The starting design was a helical minibinder of 68 residues, modelled against a DUF4258 domain-containing protein from Bacteria candidate phyla. Its third helix lay across the target's strands, while the following loop and fourth helix reached a basic target helix and the C-terminal region. Every structure and binding outcome described here was computed, not measured.

Target sequence: MKKIIFSTHALLRMAERGIVEREIISAIANPDKVEQSITNSNRFLIKKLYFSKRFQKEHLLLIVTESNQIVIKVITVIDTLKISRHF

Starting binder: MDRADKLLEIFGKYEFTDEEKKKIYDLLKKNGASDKGLLNIIIDFLVFLIEKNPDINPDEIWDEFEEQ

The predicted pose of the binder on its target:
């Protein structure tokens, strides 16, 4: 798997949500769904259902990445309860 | 409210140049009839906003878009 790096913005959002890099790396390695951007072929939306121990319920983790041959860069992370439209 | 109209409402909360507005309108004309196209537009929008202002919290924008 390509090396995963994180933007400063992504790290800030992760810290605010109590999400660690290992959880993001795991979601990228084993996603529930991946969607490629129709306007930027290097951009992906990675979708991962997980059980949030903090909130005691299922959440959807949305990870926006941009990649090249060498790295995957995490642009931002979205944590949402609104799951049904994605599946 | 249809989802394309919801995107326009969300976009209206932010300042864009005339060139940027034209690009948004053109993308909506081309891709705004499908859920996949709308998803792509909102993600492009979020990436653009974050580049301009790293303090943007995308969760609130996302939840507003998905409110339907």
């Amino acid at each position: 798997m390509k090396k995963i790096i994180f933007s400063t913005h992504a790290l800030l959002r992760m810290a605010e949500r109590g999400i660690v890099e290992r959880e993001i790396i795991s979601a990228i390695a084993n996603p529930d769904k991946v969607e490629q951007s129709i306007t930027n072929s290097n951009r992906f939306l990675i979708k991962k259902l997980y059980f949030s121990k903090r909130f005691q319920k299922e959440h959807l983790l949305l990870i926006v990445t941009e990649s090249n041959q060498i790295v995957i860069k995490v642009i931002t992370v979205i944590d949402t309860l609104k799951i049904s439209r994605h599946f | 409210m249809d989802r394309a109209d919801k995107l326009l409402e969300i976009f209206g909360k932010y300042e864009f140049t005339d060139e940027e507005k034209k690009k948004i309108y053109d993308l909506l004309k081309k891709n705004g009839a499908s859920d996949k196209g709308l998803l792509n537009i909102i993600i492009d929008f979020l990436v653009f906003l974050i580049e301009k202002n790293p303090d943007i919290n995308p969760d609130e924008i996302w939840d507003e878009f998905e409110e339907q």

The first step changed binder aspartate 44 to leucine and aspartate 55 to glutamate, and the modelled interface deteriorated. Asp44, on the third helix, had hydrogen-bonded to target Thr39 and formed a salt bridge with target Arg43. Leucine could do neither, which probably outweighed the new backbone hydrogen bond from the binder's Glu55 to target Arg13.

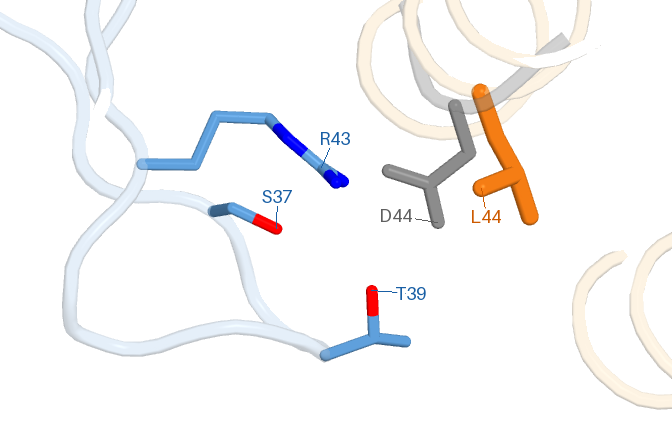
Aspartate 44 to leucine near target Ser37, Thr39 and Arg43, with the old side chain gray, the new one orange and target residues blue. Throughout, dashed lines are the polar contacts of just the one model drawn; the text counts only contacts that most of the models share.

Next came leucine 46 to methionine, asparagine 57 to serine and glutamate 66 to proline, a predicted loss. Met46 gained packing against target Ile78 and Ser57 changed little, but Pro66 gave up the contact with target Lys82. Proline may also have disturbed the fourth helix.

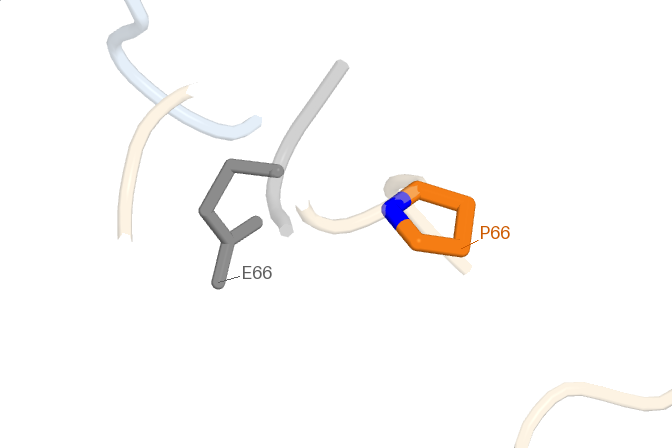
Glutamate 66 to proline, with the old binder laid onto the new pose and no target residue near enough to draw.

Asparagine 31 to tyrosine with asparagine 40 to serine was favored by the calculation and became the running best. Tyr31, on the second helix, covered target Thr39 as well as Ile38. Ser40 kept the hydrogen bond to the target's Ile38 backbone and settled against Ser37 and Thr39, while binder Lys36 gained a salt bridge to target Glu35. A small polar residue with a ring nearby seemed to suit this target loop.

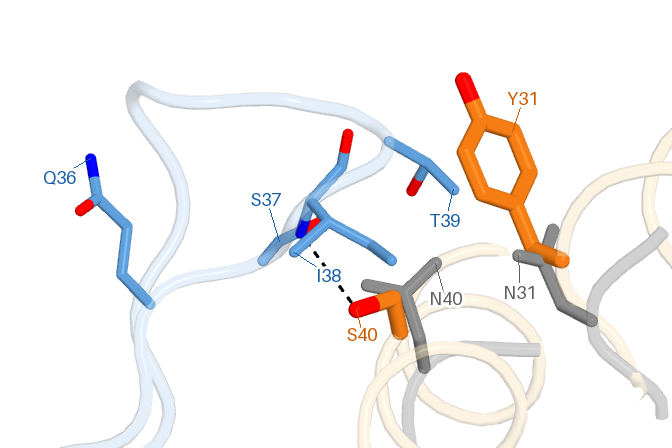
Asparagine 40 to serine and asparagine 31 to tyrosine beside target Ser37, Ile38 and Thr39.

Isoleucine 43 to tyrosine and aspartate 44 to threonine brought a large predicted loss. Tyr43 reached target His86, but Thr44 merely rested on target Thr39, without the hydrogen bond or the Arg43 salt bridge. The pose shifted, perhaps to accommodate the larger ring.

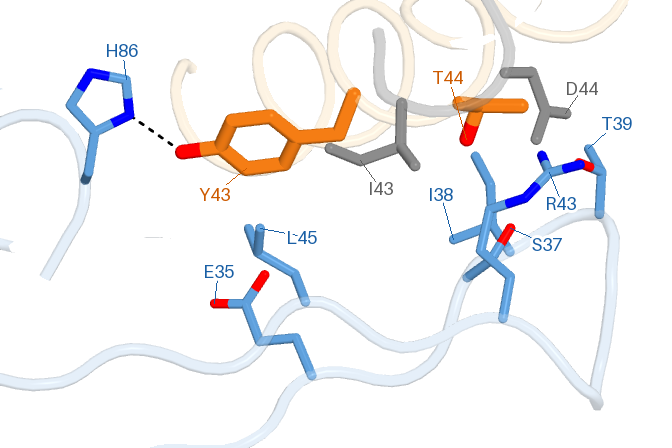
Aspartate 44 to threonine and isoleucine 43 to tyrosine among target Thr39, Arg43, Leu45 and His86.

With tyrosine 31 to threonine, serine 40 to asparagine and aspartate 63 to glutamate, the modelled interface deteriorated sharply. Thr31 only grazed target Ile38, and Asn40 made no hydrogen bond to its backbone. On the fourth helix, the longer Glu63 lost aspartate's hydrogen bond to target Thr80 and its packing on Lys82. Any of these could have contributed.

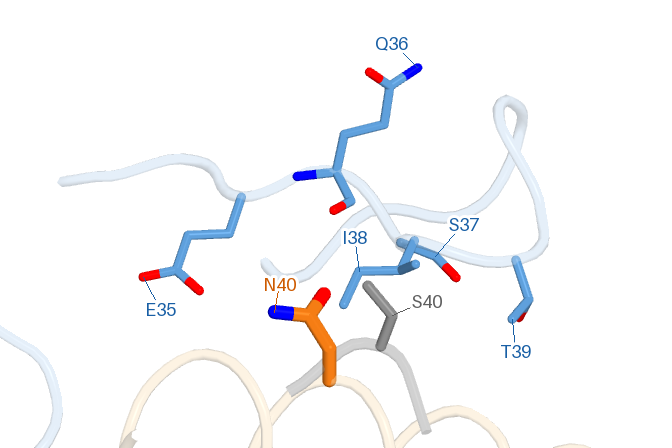
Serine 40 to asparagine beside target Ser37, Ile38 and Thr39.

The calculation disfavored the next step, valine 47 to alanine, glutamate 66 to phenylalanine and glutamate 67 to asparagine. Phe66 and Asn67 made new contacts around target Lys82, Arg85 and His86. Ala47, however, no longer reached target Ile75, suggesting that contacts at the tail could not replace central hydrophobic packing.

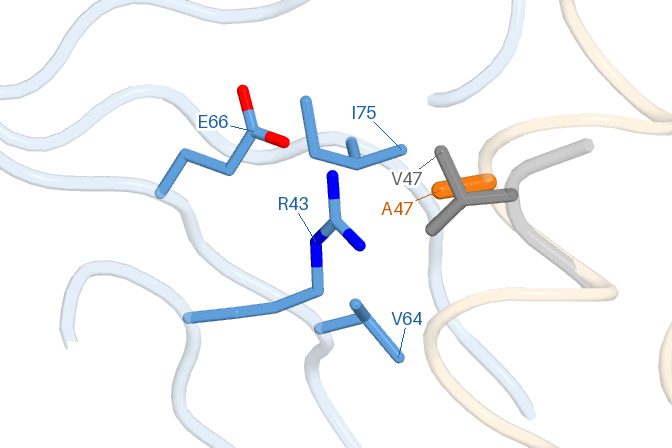
Valine 47 to alanine facing target Arg43, Val64 and Ile75.

Glycine 37 to aspartate plus serine 40 to valine was strongly disfavored. Both new side chains touched target Ile38, but Val40 lacked serine's hydrogen bond to its backbone, and binder Tyr31 came off target Thr39. The added bulk may have crowded the loop.

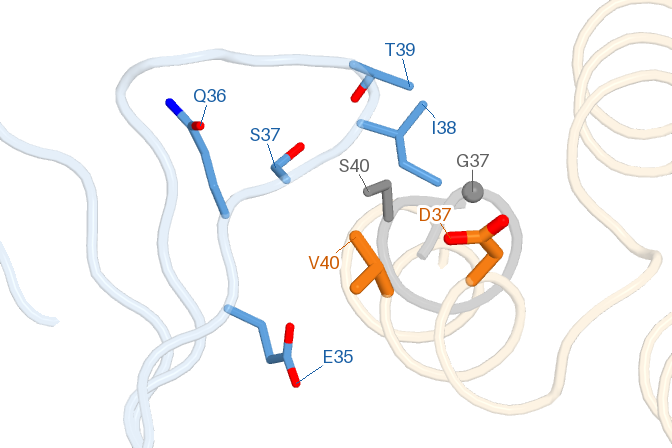
Serine 40 to valine and glycine 37 to aspartate near target Ser37, Ile38 and Thr39.

Leucine 39 to glutamine, phenylalanine 45 to isoleucine and valine 47 to isoleucine gave a predicted gain, and all were carried forward. Gln39 still packed on target Leu45 and added a hydrogen bond to Glu35, although binder Lys36 lost its salt bridge there. Ile47 kept valine's partners, target Arg43 and Ile75, possibly filling the space better. Position 45 had no lasting target contact before or after.

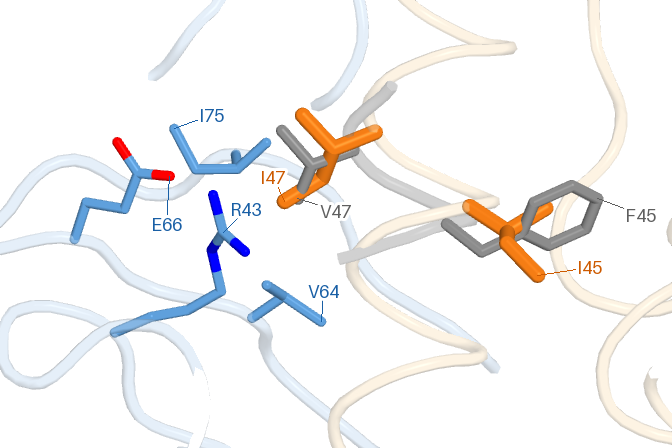
Valine 47 to isoleucine and phenylalanine 45 to isoleucine, with target Arg43, Val64 and Ile75.

After arginine 3 to phenylalanine, leucine 27 to valine and aspartate 44 to proline, the predicted loss was large, and the binder could not be placed reliably. Arg3 had touched target Arg85, and Leu27 target Thr39. Pro44 was the likeliest cause, since it removed the carboxylate that paired with target Arg43 and put a helix breaker mid-helix.

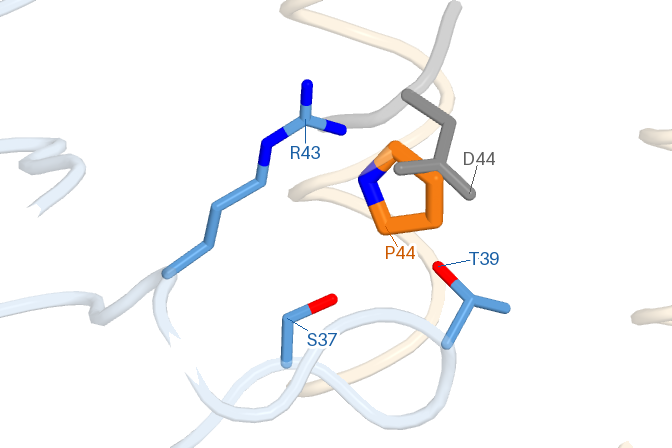
Aspartate 44 to proline near target Ser37, Thr39 and Arg43.

Isoleucine 43 to arginine with aspartate 59 to leucine was heavily disfavored, leaving no trustworthy pose. Ile43 had sat on target Leu45 and Val64, an unpromising place for a charge. Asp59, on the fourth helix, had formed a salt bridge with target Arg17 and a hydrogen bond to the Asp79 backbone, both beyond a leucine side chain.

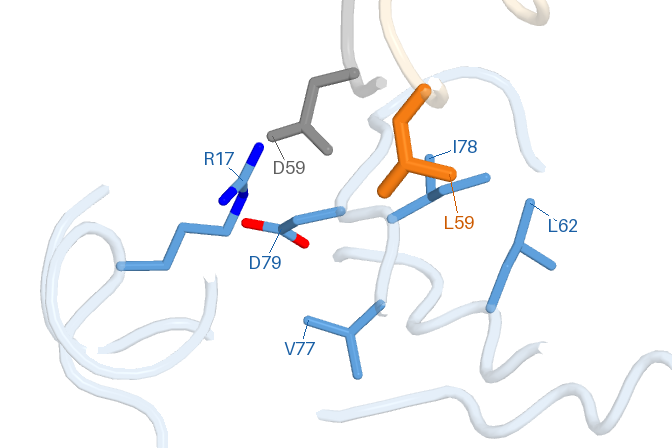
Aspartate 59 to leucine near target Arg17, Ile78 and Asp79, with the variant laid onto the earlier design's pose.

Proline 54 to leucine and glutamine 68 to methionine left the modelled interface about level, and the running best stood. Leu54 lost the binder loop's backbone hydrogen bonds to target His9 and Arg13, while position 68 still only brushed target Arg85. A new salt bridge between binder Glu67 and target Lys82 may have compensated.

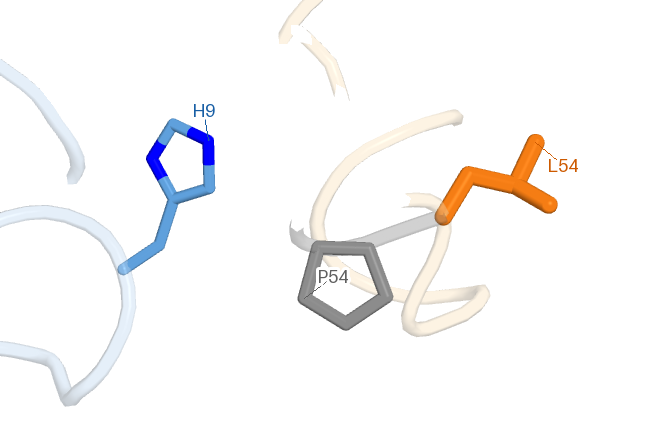
Proline 54 to leucine beside target His9.

Glutamine 39 to methionine and serine 40 to asparagine produced a steep predicted loss. Met39 traded target Glu35 and Leu45 for His86. Asn40 hydrogen-bonded to target Ser37 and the Ile38 backbone but did not pack on Thr39, so hydrogen bonding alone apparently was not enough here.

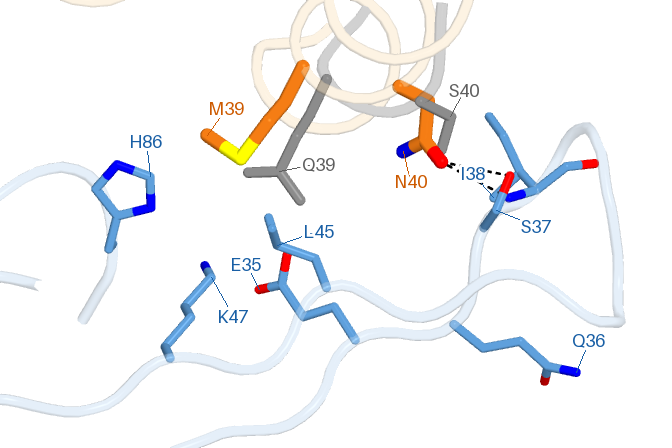
Serine 40 to asparagine and glutamine 39 to methionine among target Glu35, Ser37, Ile38, Leu45 and His86.

The modelled interface deteriorated greatly with isoleucine 50 to arginine and tryptophan 62 to glutamine. Trp62, on the fourth helix, had spanned target Leu45, Leu62, Ile78, Thr80 and His86, whereas glutamine kept only Ile78, presumably leaving a hydrophobic patch poorly covered. Arg50 hydrogen-bonded to target His9 but lost the packing on Thr76.

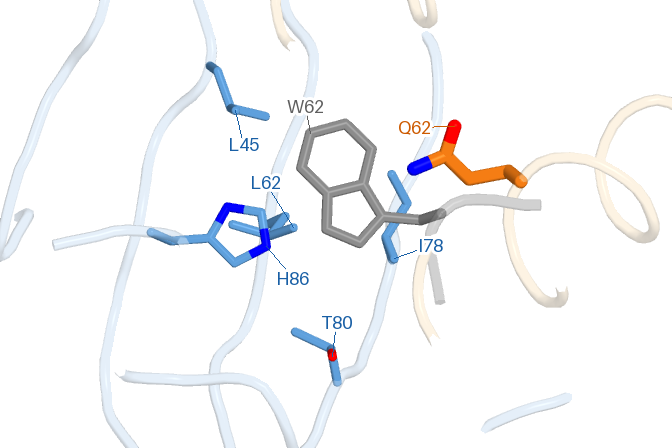
Tryptophan 62 to glutamine facing target Leu45, Leu62, Ile78, Thr80 and His86.

Isoleucine 50 to leucine, aspartate 59 to tryptophan and glutamate 66 to alanine were strongly disfavored. Leu50 kept the contacts with target His9 and Thr76. Trp59 lay against target Arg17 and Ile78 without aspartate's salt bridge or hydrogen bond, and Ala66 gave up a salt bridge to target Arg85. The lost charge pairing seemed the likelier explanation.

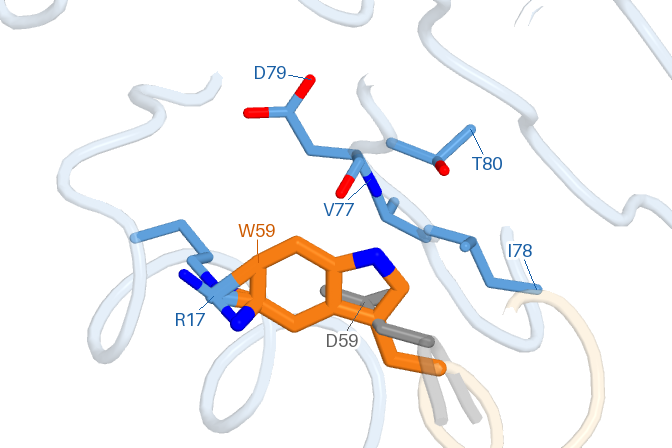
Aspartate 59 to tryptophan near target Arg17, Ile78 and Asp79.

With alanine 4 to leucine and leucine 27 to serine, the modelled interface improved, giving a new running best. Position 4, on the first helix, stayed clear of the target, and Ser27 largely withdrew from target Thr39. An unfavorable approach between binder Arg3 and target Arg85 disappeared, but so did some packing. The contacts did not clearly explain this result.

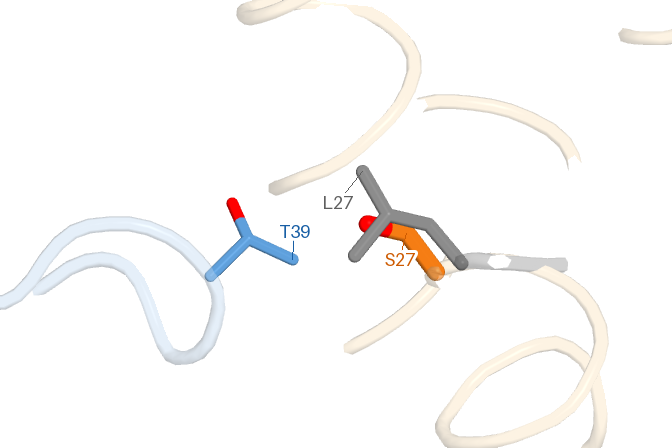
Leucine 27 to serine near target Thr39.

Tryptophan 62 to phenylalanine with glutamate 67 to aspartate led to a large predicted loss. Phe62 kept target Leu62 and Ile78 but exchanged Thr80 for His86. Asp67 gained salt bridges to target Lys82 and Arg85, yet these tail contacts apparently could not make up for the smaller ring.

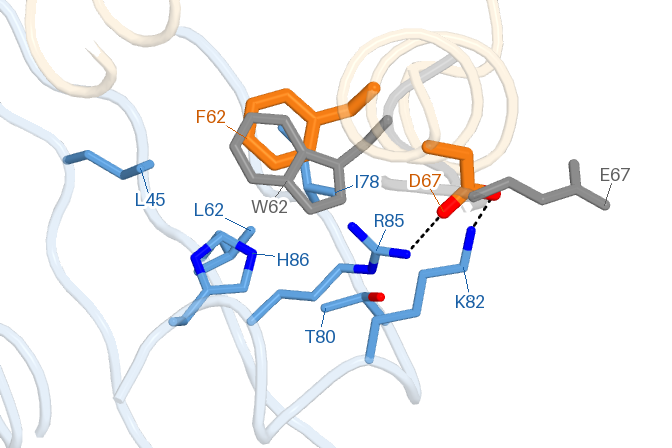
Tryptophan 62 to phenylalanine and glutamate 67 to aspartate among target Leu62, Ile78, Thr80, Lys82, Arg85 and His86.

The best design overall carried the edits to Leu4, Ser27, Tyr31, Gln39, Ser40, Ile45 and Ile47. It was a large predicted gain over the start, with a confidently modelled interface.

Final binder: MDRLDKLLEIFGKYEFTDEEKKKIYDSLKKYGASDKGLQSIIIDILIFLIEKNPDINPDEIWDEFEEQ

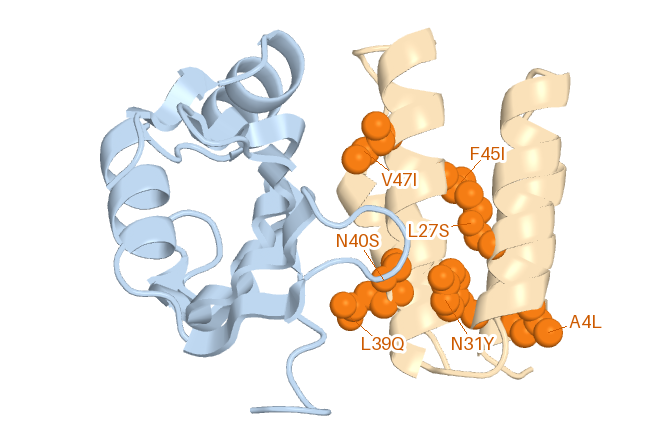
The final complex, with the target pale blue, the binder pale orange and side chains that differ from the start as orange spheres.

Edits always came in groups, so what this target wants at each position remains an inference. The predictions favor a hydrophobic center: binder Ile43, Ile47 and Ile50 along target Leu45, Val64, Ile75 and Thr76, with the broad ring of Trp62 over target Leu62, Ile78 and Thr80. They favor aspartates at binder positions 44 and 59, paired with target Arg43 and Arg17, and at 63, hydrogen-bonded to target Thr80. Around the target's Ser37 to Thr39 loop they favor a small hydrogen-bonding Ser40 and an aromatic Tyr31, with Gln39 reaching target Glu35.

The calculations argue against removing the charge at binder position 44 or 59, enlarging Ser40, shrinking Trp62, putting arginine in the hydrophobic center or placing proline in the contacting helices. Extra contacts from the binder's tail did not offset such changes in the designs that had them.